Design review of a nanobody against a CENP-V/GFA domain-containing protein

Target, a CENP-V/GFA domain-containing protein from leotiomyceta: MASSPPSTLTGNPNSHDPSSFSSSLSATCLCKAIRVTINDNELFTRPRGHLCHCANCRKVAGSYVSSNLAIEKEKVVVDDPQAKMRVYVDLETGSGKKVERCFCGTCGNPIMSIAEIFPTMVIVKMGMFPRIPQPECESFALHRHPWQGRHGDLTQFEIVRGGKKLGE

Starting nanobody, numbered sequentially along the chain: QWQLVESGGGLVQAGGSLRLSCTASGFTVSGYGMGWYRQTAGNEREWVAFIYRSGSTDYADSVKGRFTISRDNAKNTVYLQMNSLKPEDTAVYYCAANTIYRSPFHHWGQGTPVTVSS

This is the structural model for those sequences.
């Protein structure tokens, strides 16, 4: 095969059949020092992710929106054998509770967030995965820029997930 | 409280062997990824060896084939068997538990010095 860069660096997500991830989905950060594996049997058949438009998520993602998956910590394996994970302890949050924003100290890749208010969960940053399962909703939809438009038929929460829906 | 205590370091001649031990208290080593790291003065810690929860192992290129990481769940201890030692292996060796899902994300021992003389 060609000696070009691995397809996971520039790969088309639509070339990855969701059925090949029926029990797990893995990704590495840019420098490959950190691997994240999500072990779930319904990842692509039961939507549970969300798109967040809040300022902090945008800063962390380096994007107008952050693709997140809040999932039970027992379903996520993080392999960081070289101890490259670094944490920014964010105390300036909408909940008033601590959020630990985890990233690779070598390449800067956002990995996950750990929120004090959800102690059994991790919030995985989905941008590094070869294919992202369809999210179920948008949070902080009021913060969406006018030019962004809507993401299909996703449920849109004005601010926090599970709160007041946009337009209601 | 979580503690990791390293032991077994010392002075050894090049070509010799040492076995380092890392005994944990407050948690069970089999529940976490465990690693050995080393540090020379003025430098960042560098990774040496890692044992995953599954028991699979991985090594830095500089030690592959010479060092072996293992664990004994009954003794709650992780080992680093160091063979064919070189002067370049001289460092303070640290054990760490990978605690990615809670802060701090790595719990470190106090370190055990290893000196390899030519």
């Amino acid at each position: 095969m060609a000696s070009s860069p691995p397809s996971t660096l520039t790969g088309n997500p639509n070339s990855h059949d969701p059925s090949s991830f029926s029990s797990s989905l893995s990704a590495t950060c840019l420098c490959k020092a950190i691997r994240v594996t999500i072990n779930d049997n319904e990842l692509f058949t039961r939507p549970r992710g969300h798109l967040c438009h809040c300022a902090n998520c945008r800063k962390v993602a380096g994007s107008y929106v952050s693709s997140n998956l809040a999932i039970e910590k027992e379903k996520v394996v993080v392999d960081d054998p070289q101890a490259k994970m670094r944490v920014y302890v964010d105390l300036e949050t909408g909940s008033g509770k601590k959020v630990e924003r985890c990233f690779c100290g070598t390449c800067g890749n956002p990995i996950m967030s750990i929120a004090e208010i959800f102690p059994t969960m991790v919030i995985v940053k989905m941008g590094m995965f070869p294919r992202i399962p369809q999210p179920e909703c948008e949070s902080f939809a009021l913060h969406r820029h006018p030019w962004q438009g809507r993401h299909g038929d996703l449920t849109q929460f004005e601010i926090v997930r599970g709160g007041k829906k946009l337009g209601e | 409280q979580w503690q990791l205590v390293e032991s077994g370091g010392g002075l050894v001649q090049a070509g010799g062997s040492l076995r380092l031990s890392c005994t944990a208290s407050g948690f069970t080593v089999s529940g976490y990824g465990m690693g050995w790291y080393r540090q020379t003065a003025g430098n960042e810690r560098e990774w040496v060896a890692f044992i995953y929860r599954s028991g699979s192992t991985d090594y830095a290129d500089s030690v592959k084939g010479r060092f072996t990481i293992s664990r004994d769940n009954a003794k709650n201890t992780v080992y680093l068997q160091m063979n064919s030692l070189k002067p370049e292996d001289t460092a303070v060796y640290y054990c760490a538990a990978n605690t990615i899902y809670r802060s701090p994300f790595h719990h470190w021992g106090q370190g055990t010095p290893v000196t390899v003389s030519s």

All structures and binding effects described here are computed predictions, and none is measured.

1. One would expect the Y52R+N98D variant to bind more weakly than the starting design. Originally, binder Tyr52 in CDR2 rests against target Asp79, while Asn98 in CDR3 only grazes target Val78 and Asp80. The variant has no reliable pose to inspect, but an aspartate at 98 may be repelled by these acidic target residues. The starting design remains the current lead.

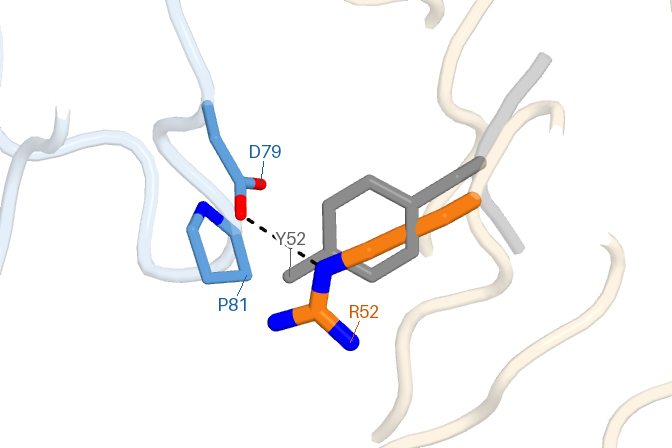
Y52R near target Asp79 and Pro81, with the old side chain in gray, the new one in orange and target residues in blue. Only one of the repeated predictions is pictured each time, with dashes for its possible hydrogen bonds; the text follows the consensus of the predictions, so the two can differ.

2. Variant I100L+R102G is predicted to enhance affinity and becomes the current lead. In CDR3, Ile100 contacts target Val78 and Met85, whereas leucine reaches Lys73, Val76, Val78 and Met112. Binder position 102 has no lasting contact before or after. Binder Asn98 gains a hydrogen bond to the target Asp80 backbone, though Tyr101 and Ser103 lose their bonds to the target. Leucine's shape may fit this largely nonpolar patch better, or glycine may relax the loop.

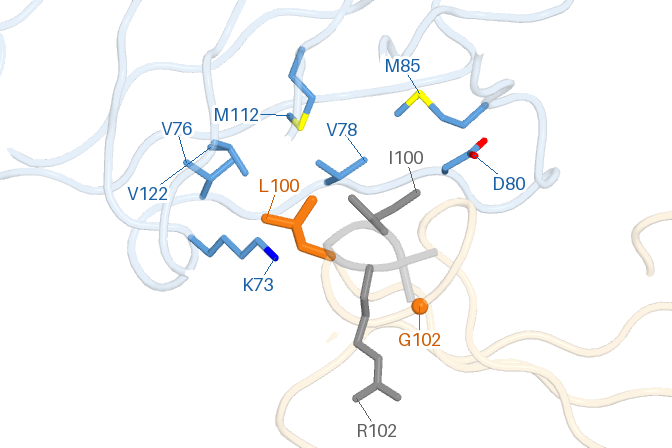
I100L+R102G, with target residues including Lys73, Val76, Val78, Met85 and Met112.

3. The S56K+S103R variant is modelled as a better binder than the current lead, and both replacements carry forward. Neither binder serine holds a steady contact, nor does the new Lys56 in CDR2. Arg103 in CDR3, however, forms a salt bridge with target Glu100 and lies against Val87 and Ile114. A long side chain with a positive tip suits an acid beside nonpolar residues, although its effect is not isolated here. Binder Leu100 also gains a backbone-to-backbone hydrogen bond with target Val78.

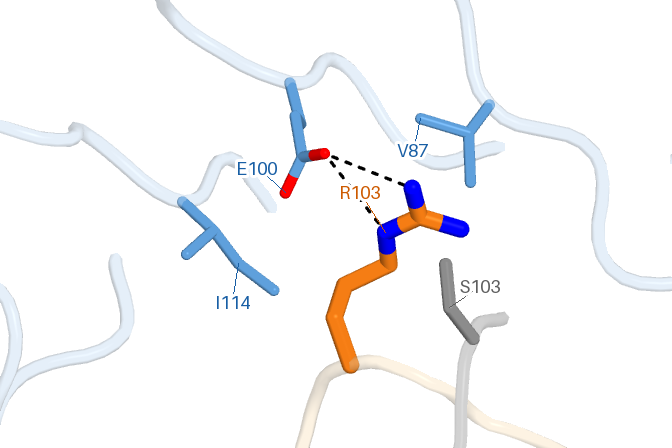
S103R beside target Val87, Glu100 and Ile114, with the old binder laid onto the new pose.

4. In silico, L100V+Y101H should lower affinity sharply. Binder Val100 keeps the backbone bond to target Val78. Next to it in CDR3, Tyr101 covers target Glu74, Val76 and Val77, but histidine reaches only Glu74, perhaps because its ring is smaller and more polar. The salt bridge from framework Glu44 to target Arg86 also disappears, as does the hydrogen bond from binder Asn98.

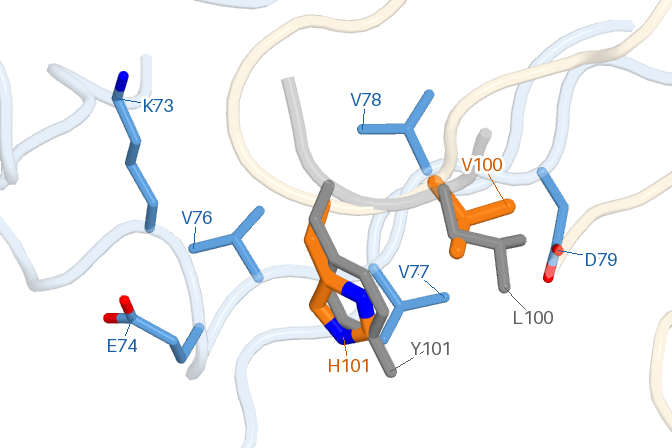
L100V+Y101H, with target residues including Glu74, Val76, Val77 and Val78.

5. One would expect Y101N+R103T to bind less tightly than the current lead. Neither new side chain engages the target steadily, so the tyrosine's packing and the arginine's salt bridge are both lost. These short polar residues probably lack the reach. New contacts elsewhere, including binder Tyr52 on target Asp79, apparently do not compensate.

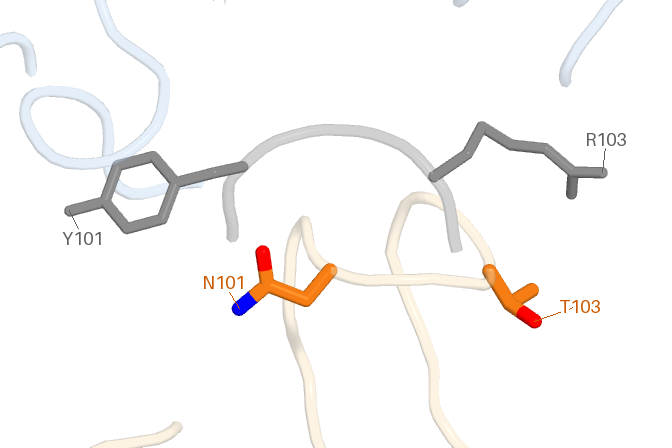
Y101N+R103T, with the old binder laid onto the new pose and no target residue near enough to draw.

6. Variant T99S+H106F is predicted to be strongly affinity-lowering. In the current lead's CDR3, Thr99 has no stable target contact, while His106 sits against target Asp80 and Ala83 and hydrogen-bonds to the Asp80 backbone. Phenylalanine cannot make that bond. This is a plausible cause, but the variant cannot be placed reliably on the target.

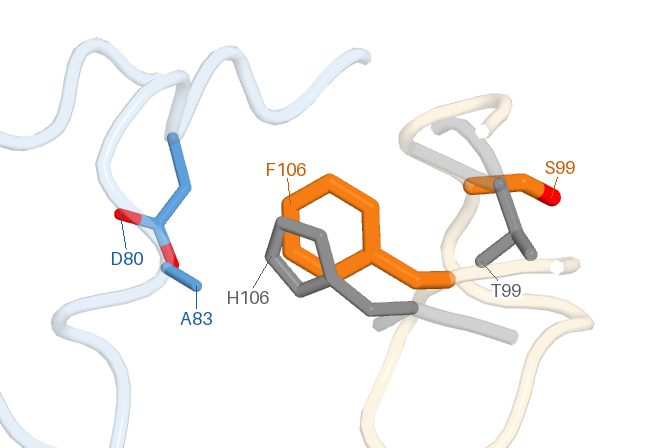
T99S+H106F near target Asp80 and Ala83.

7. The Y101D+F105V variant is computed to be a far worse binder than the current lead. Phe105 in CDR3 occupies a hydrophobic patch of target Val78, Met85, Val87, Cys102 and Met112. No dependable pose emerges for the variant. Valine presumably underfills the patch, while binder Asp101 would trade an aromatic ring for a negative charge near target Glu74.

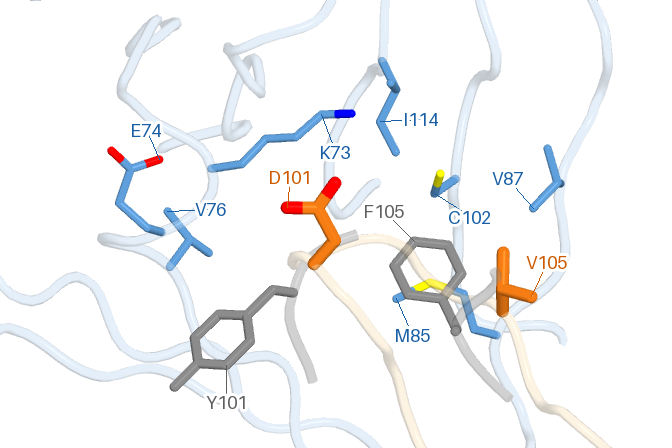
Y101D+F105V, with target residues including Glu74, Val76, Met85, Val87 and Cys102.

8. In silico, G31S+R103S should lower affinity. Binder position 31 in CDR1 makes no persistent contact as glycine or serine. Returning binder 103 to serine removes its contacts with target Val87, Glu100 and Ile114, and the Leu100 backbone bond goes too. Since binder Lys56 is still present, this supports arginine as the likelier source of the gain in variant 3.

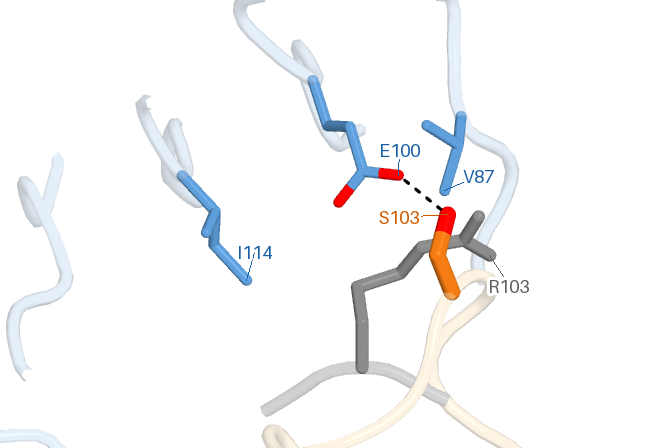
R103S beside target Val87, Glu100 and Ile114.

9. One would expect R103S+H106E to bind much more weakly than the current lead. The variant's placement is uncertain, so its contacts are unknown. Serine cannot replace the salt bridge to target Glu100, and glutamate at binder 106 would bring a like charge toward target Asp80, where histidine makes a hydrogen bond.

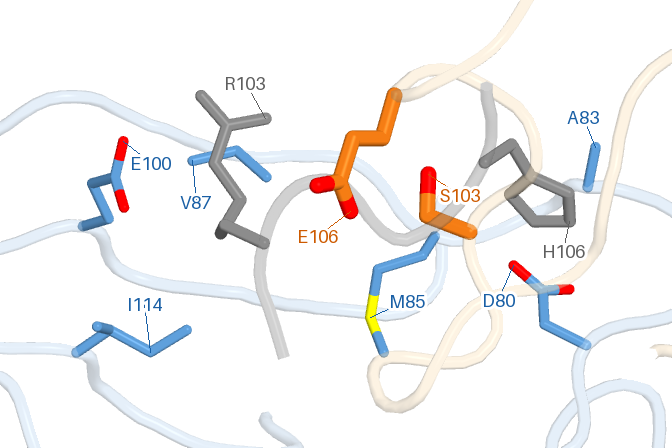
R103S+H106E laid onto the earlier design's pose, near target Asp80, Ala83, Val87 and Glu100.

10. Variant L100I+Y101F is predicted to reduce affinity greatly, conservative though both replacements look. The pose shifts: binder Ile100 has no steady contact, and Phe101 keeps target Glu74 but not Val76 or Val77. Binder Arg103 and Phe105 lose some packing as well. Branching near the backbone at 100, shared with variant 4, may disturb the loop, but the missing tyrosine hydroxyl could equally matter.

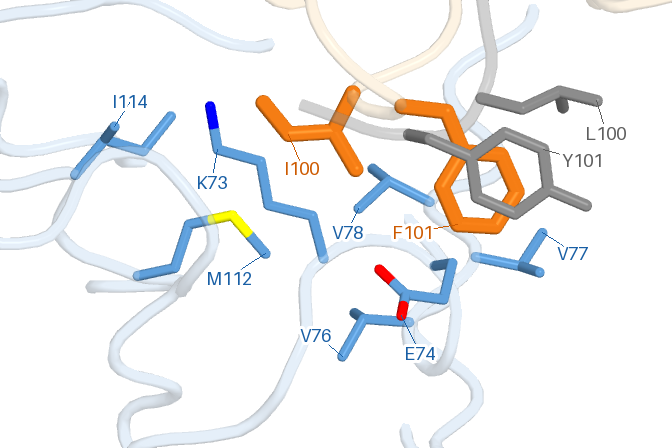
L100I+Y101F, with target residues including Glu74, Val76, Val77 and Val78.

11. The R103A+H106F variant is modelled as a much poorer binder than the current lead. It yields no trustworthy pose. Alanine cannot pair with target Glu100, and phenylalanine cannot hydrogen-bond to target Asp80, so CDR3 probably loses polar anchors on separate parts of the site.

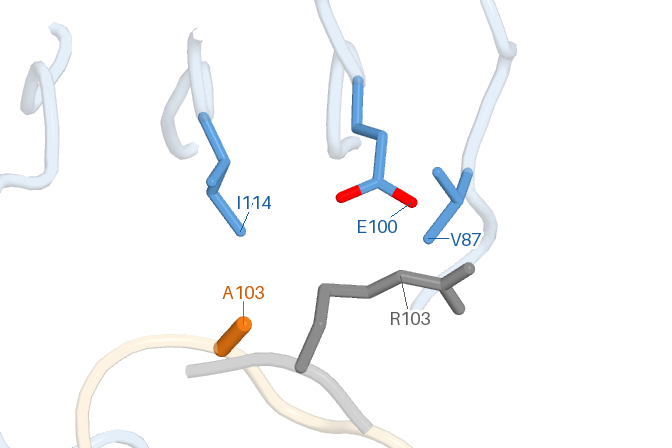
R103A beside target Val87, Glu100 and Ile114.

12. In silico, Y101R+F105L should weaken binding. Binder Arg101 keeps none of the tyrosine's contacts, and Leu105 retains only target Met85 and Cys102 from the hydrophobic patch. Binder Arg103 also loses packing against target Val87 and Glu100. Nonpolar character alone seems insufficient at 105, where the broader ring covers more surface.

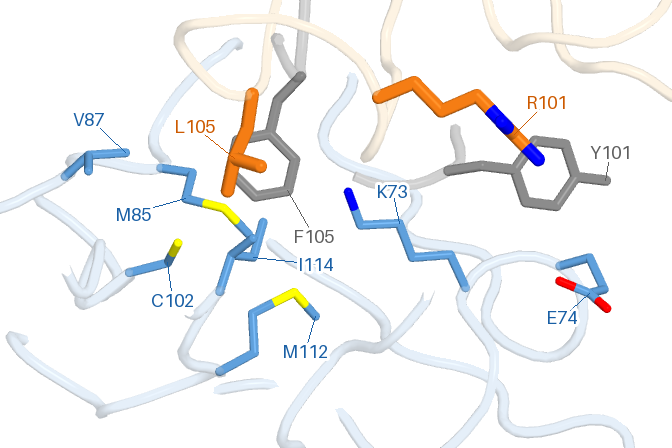
Y101R+F105L, with target residues including Lys73, Glu74, Met85 and Cys102.

13. One would expect R103Y+F105Y to bind more weakly than the current lead. Binder Tyr103 still touches target Val87 and Glu100 but forms no salt bridge. Binder Tyr105 gains target Ile114 and a hydrogen bond to Glu100 while leaving Val78 and Met85. A neutral hydrogen bond may be a poor exchange for the charge pair and the original packing.

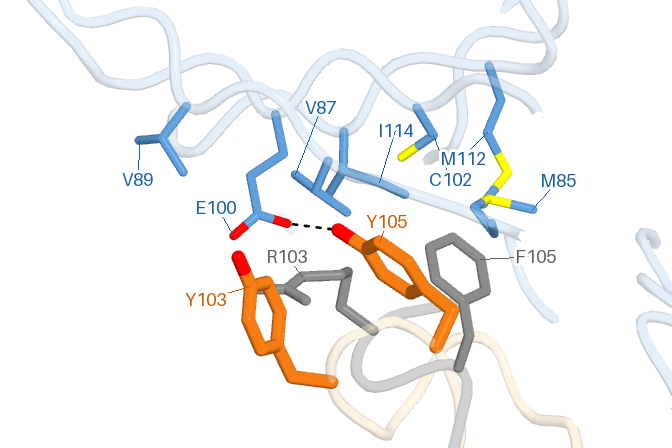
R103Y+F105Y, with target residues including Met85, Val87, Glu100, Met112 and Ile114.

14. Variant N98D+F105I is computed to be strongly affinity-lowering, and its pose is unresolved. The amide of binder Asn98 can donate a hydrogen bond to the target Asp80 backbone. Aspartate cannot, and as in variant 1 it adds negative charge beside an acidic loop. Isoleucine at binder 105 may also cover the hydrophobic patch less well than phenylalanine.

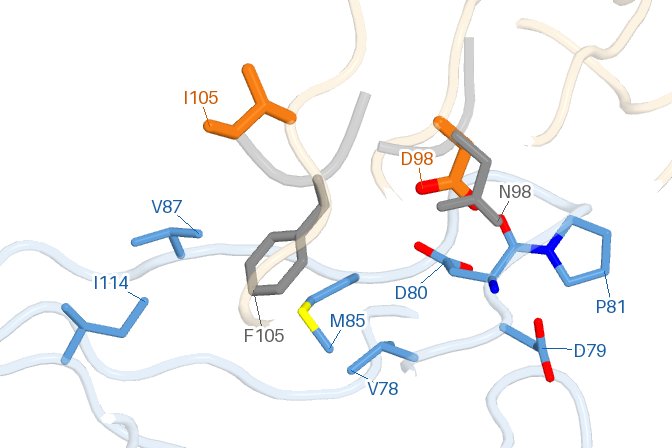
N98D+F105I, with target residues including Asp79, Asp80, Met85 and Val87.

15. The R103P+H106F variant is predicted to be a far worse binder than the current lead. Binder Pro103 touches target Glu100 without a salt bridge and may constrain the loop. Binder Phe106 still lies against target Asp80 and Ala83 but lacks the backbone hydrogen bond, suggesting that ring packing alone does not replace histidine.

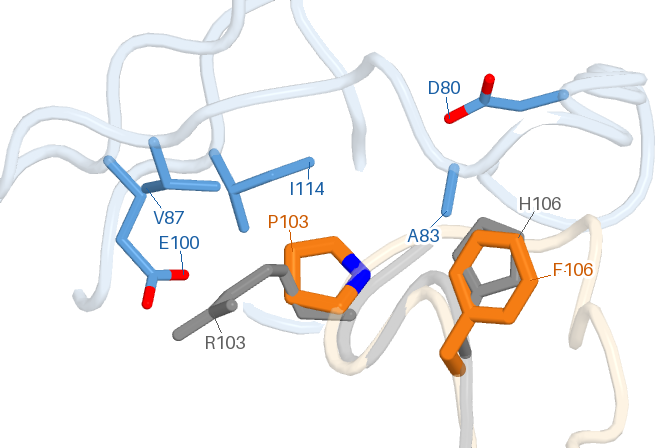
R103P+H106F near target Asp80, Ala83, Val87, Glu100 and Ile114.

16. In silico, N98Q+T99A should raise affinity, and it becomes the current lead. Binder Gln98 keeps the hydrogen bond to the target Asp80 backbone, adds one to Asp79 and nestles against both. Its extra methylene plausibly gives the neutral amide better reach. Binder Ala99 only brushes target Val78, though it may contribute indirectly. Binder Tyr101 exchanges target Val77 for Lys73, and the gain comes despite losing the Leu100 backbone bond.

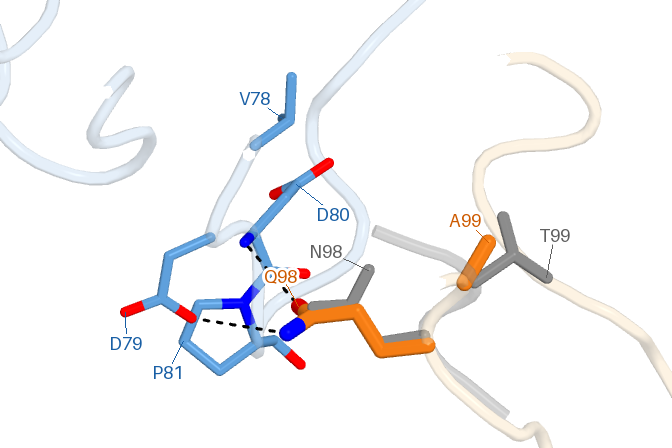
N98Q+T99A beside target Val78, Asp79, Asp80 and Pro81.

17. One would expect Q98M+H106W to bind far more weakly than the current lead. No reliable pose is found. Methionine lacks the amide that binder Gln98 uses to bond with target Asp79 and Asp80, and tryptophan may be too bulky for histidine's place against target Asp80 and Ala83.

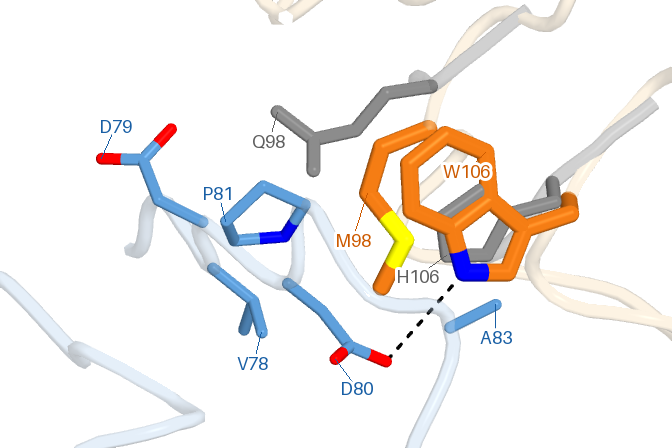
Q98M+H106W near target Val78, Asp79, Asp80, Pro81 and Ala83.

The best design overall is variant 16, which carries S56K+N98Q+T99A+I100L+R102G+S103R and is predicted to bind far better than the starting design, with a confidently modelled interface.

Its sequence: QWQLVESGGGLVQAGGSLRLSCTASGFTVSGYGMGWYRQTAGNEREWVAFIYRSGKTDYADSVKGRFTISRDNAKNTVYLQMNSLKPEDTAVYYCAAQALYGRPFHHWGQGTPVTVSS

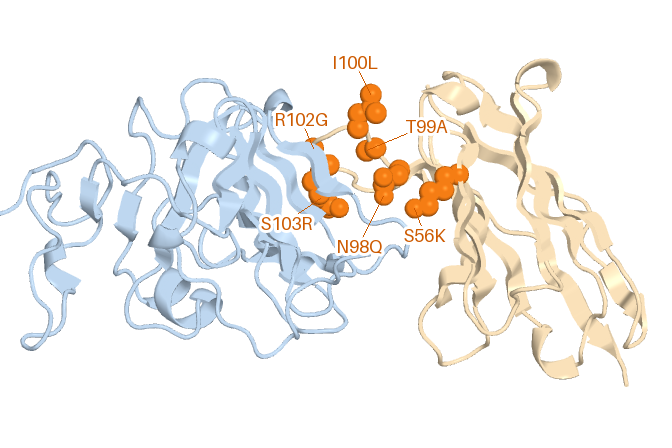
The whole final complex, with the target in pale blue, the binder in pale orange and side chains that differ from the start as orange spheres.

The predictions favor a binder whose CDR3 serves both the acidic and the hydrophobic parts of this site. Target Asp79 and Asp80 suit uncharged hydrogen-bond donors of the right size, here binder Gln98 and His106. Target Glu100 and its nonpolar neighbors suit a long cation, binder Arg103. The patch of target Met85, Val87, Cys102 and Met112 suits the plain aromatic ring of binder Phe105, while binder Tyr101 covers target Lys73 and Glu74. Leucine is favored at binder 100, although it has no steady contact in the final model to explain this. Outside CDR3, binder Tyr37, Trp47, Phe50 and Trp108 hold the target loop from Pro81 to Ala83, and binder Glu44 pairs with target Arg86; none of these is tested by replacement.

The predictions disfavor acidic residues at binder 98, 101 and 106, loss of the positive charge at 103, and aliphatic side chains at 105. Every variant replacing Tyr101 or Phe105 is predicted to bind worse, and every one replacing His106 far worse. Because all replacements come in pairs, these preferences are inferences, firmest where they recur with different partners.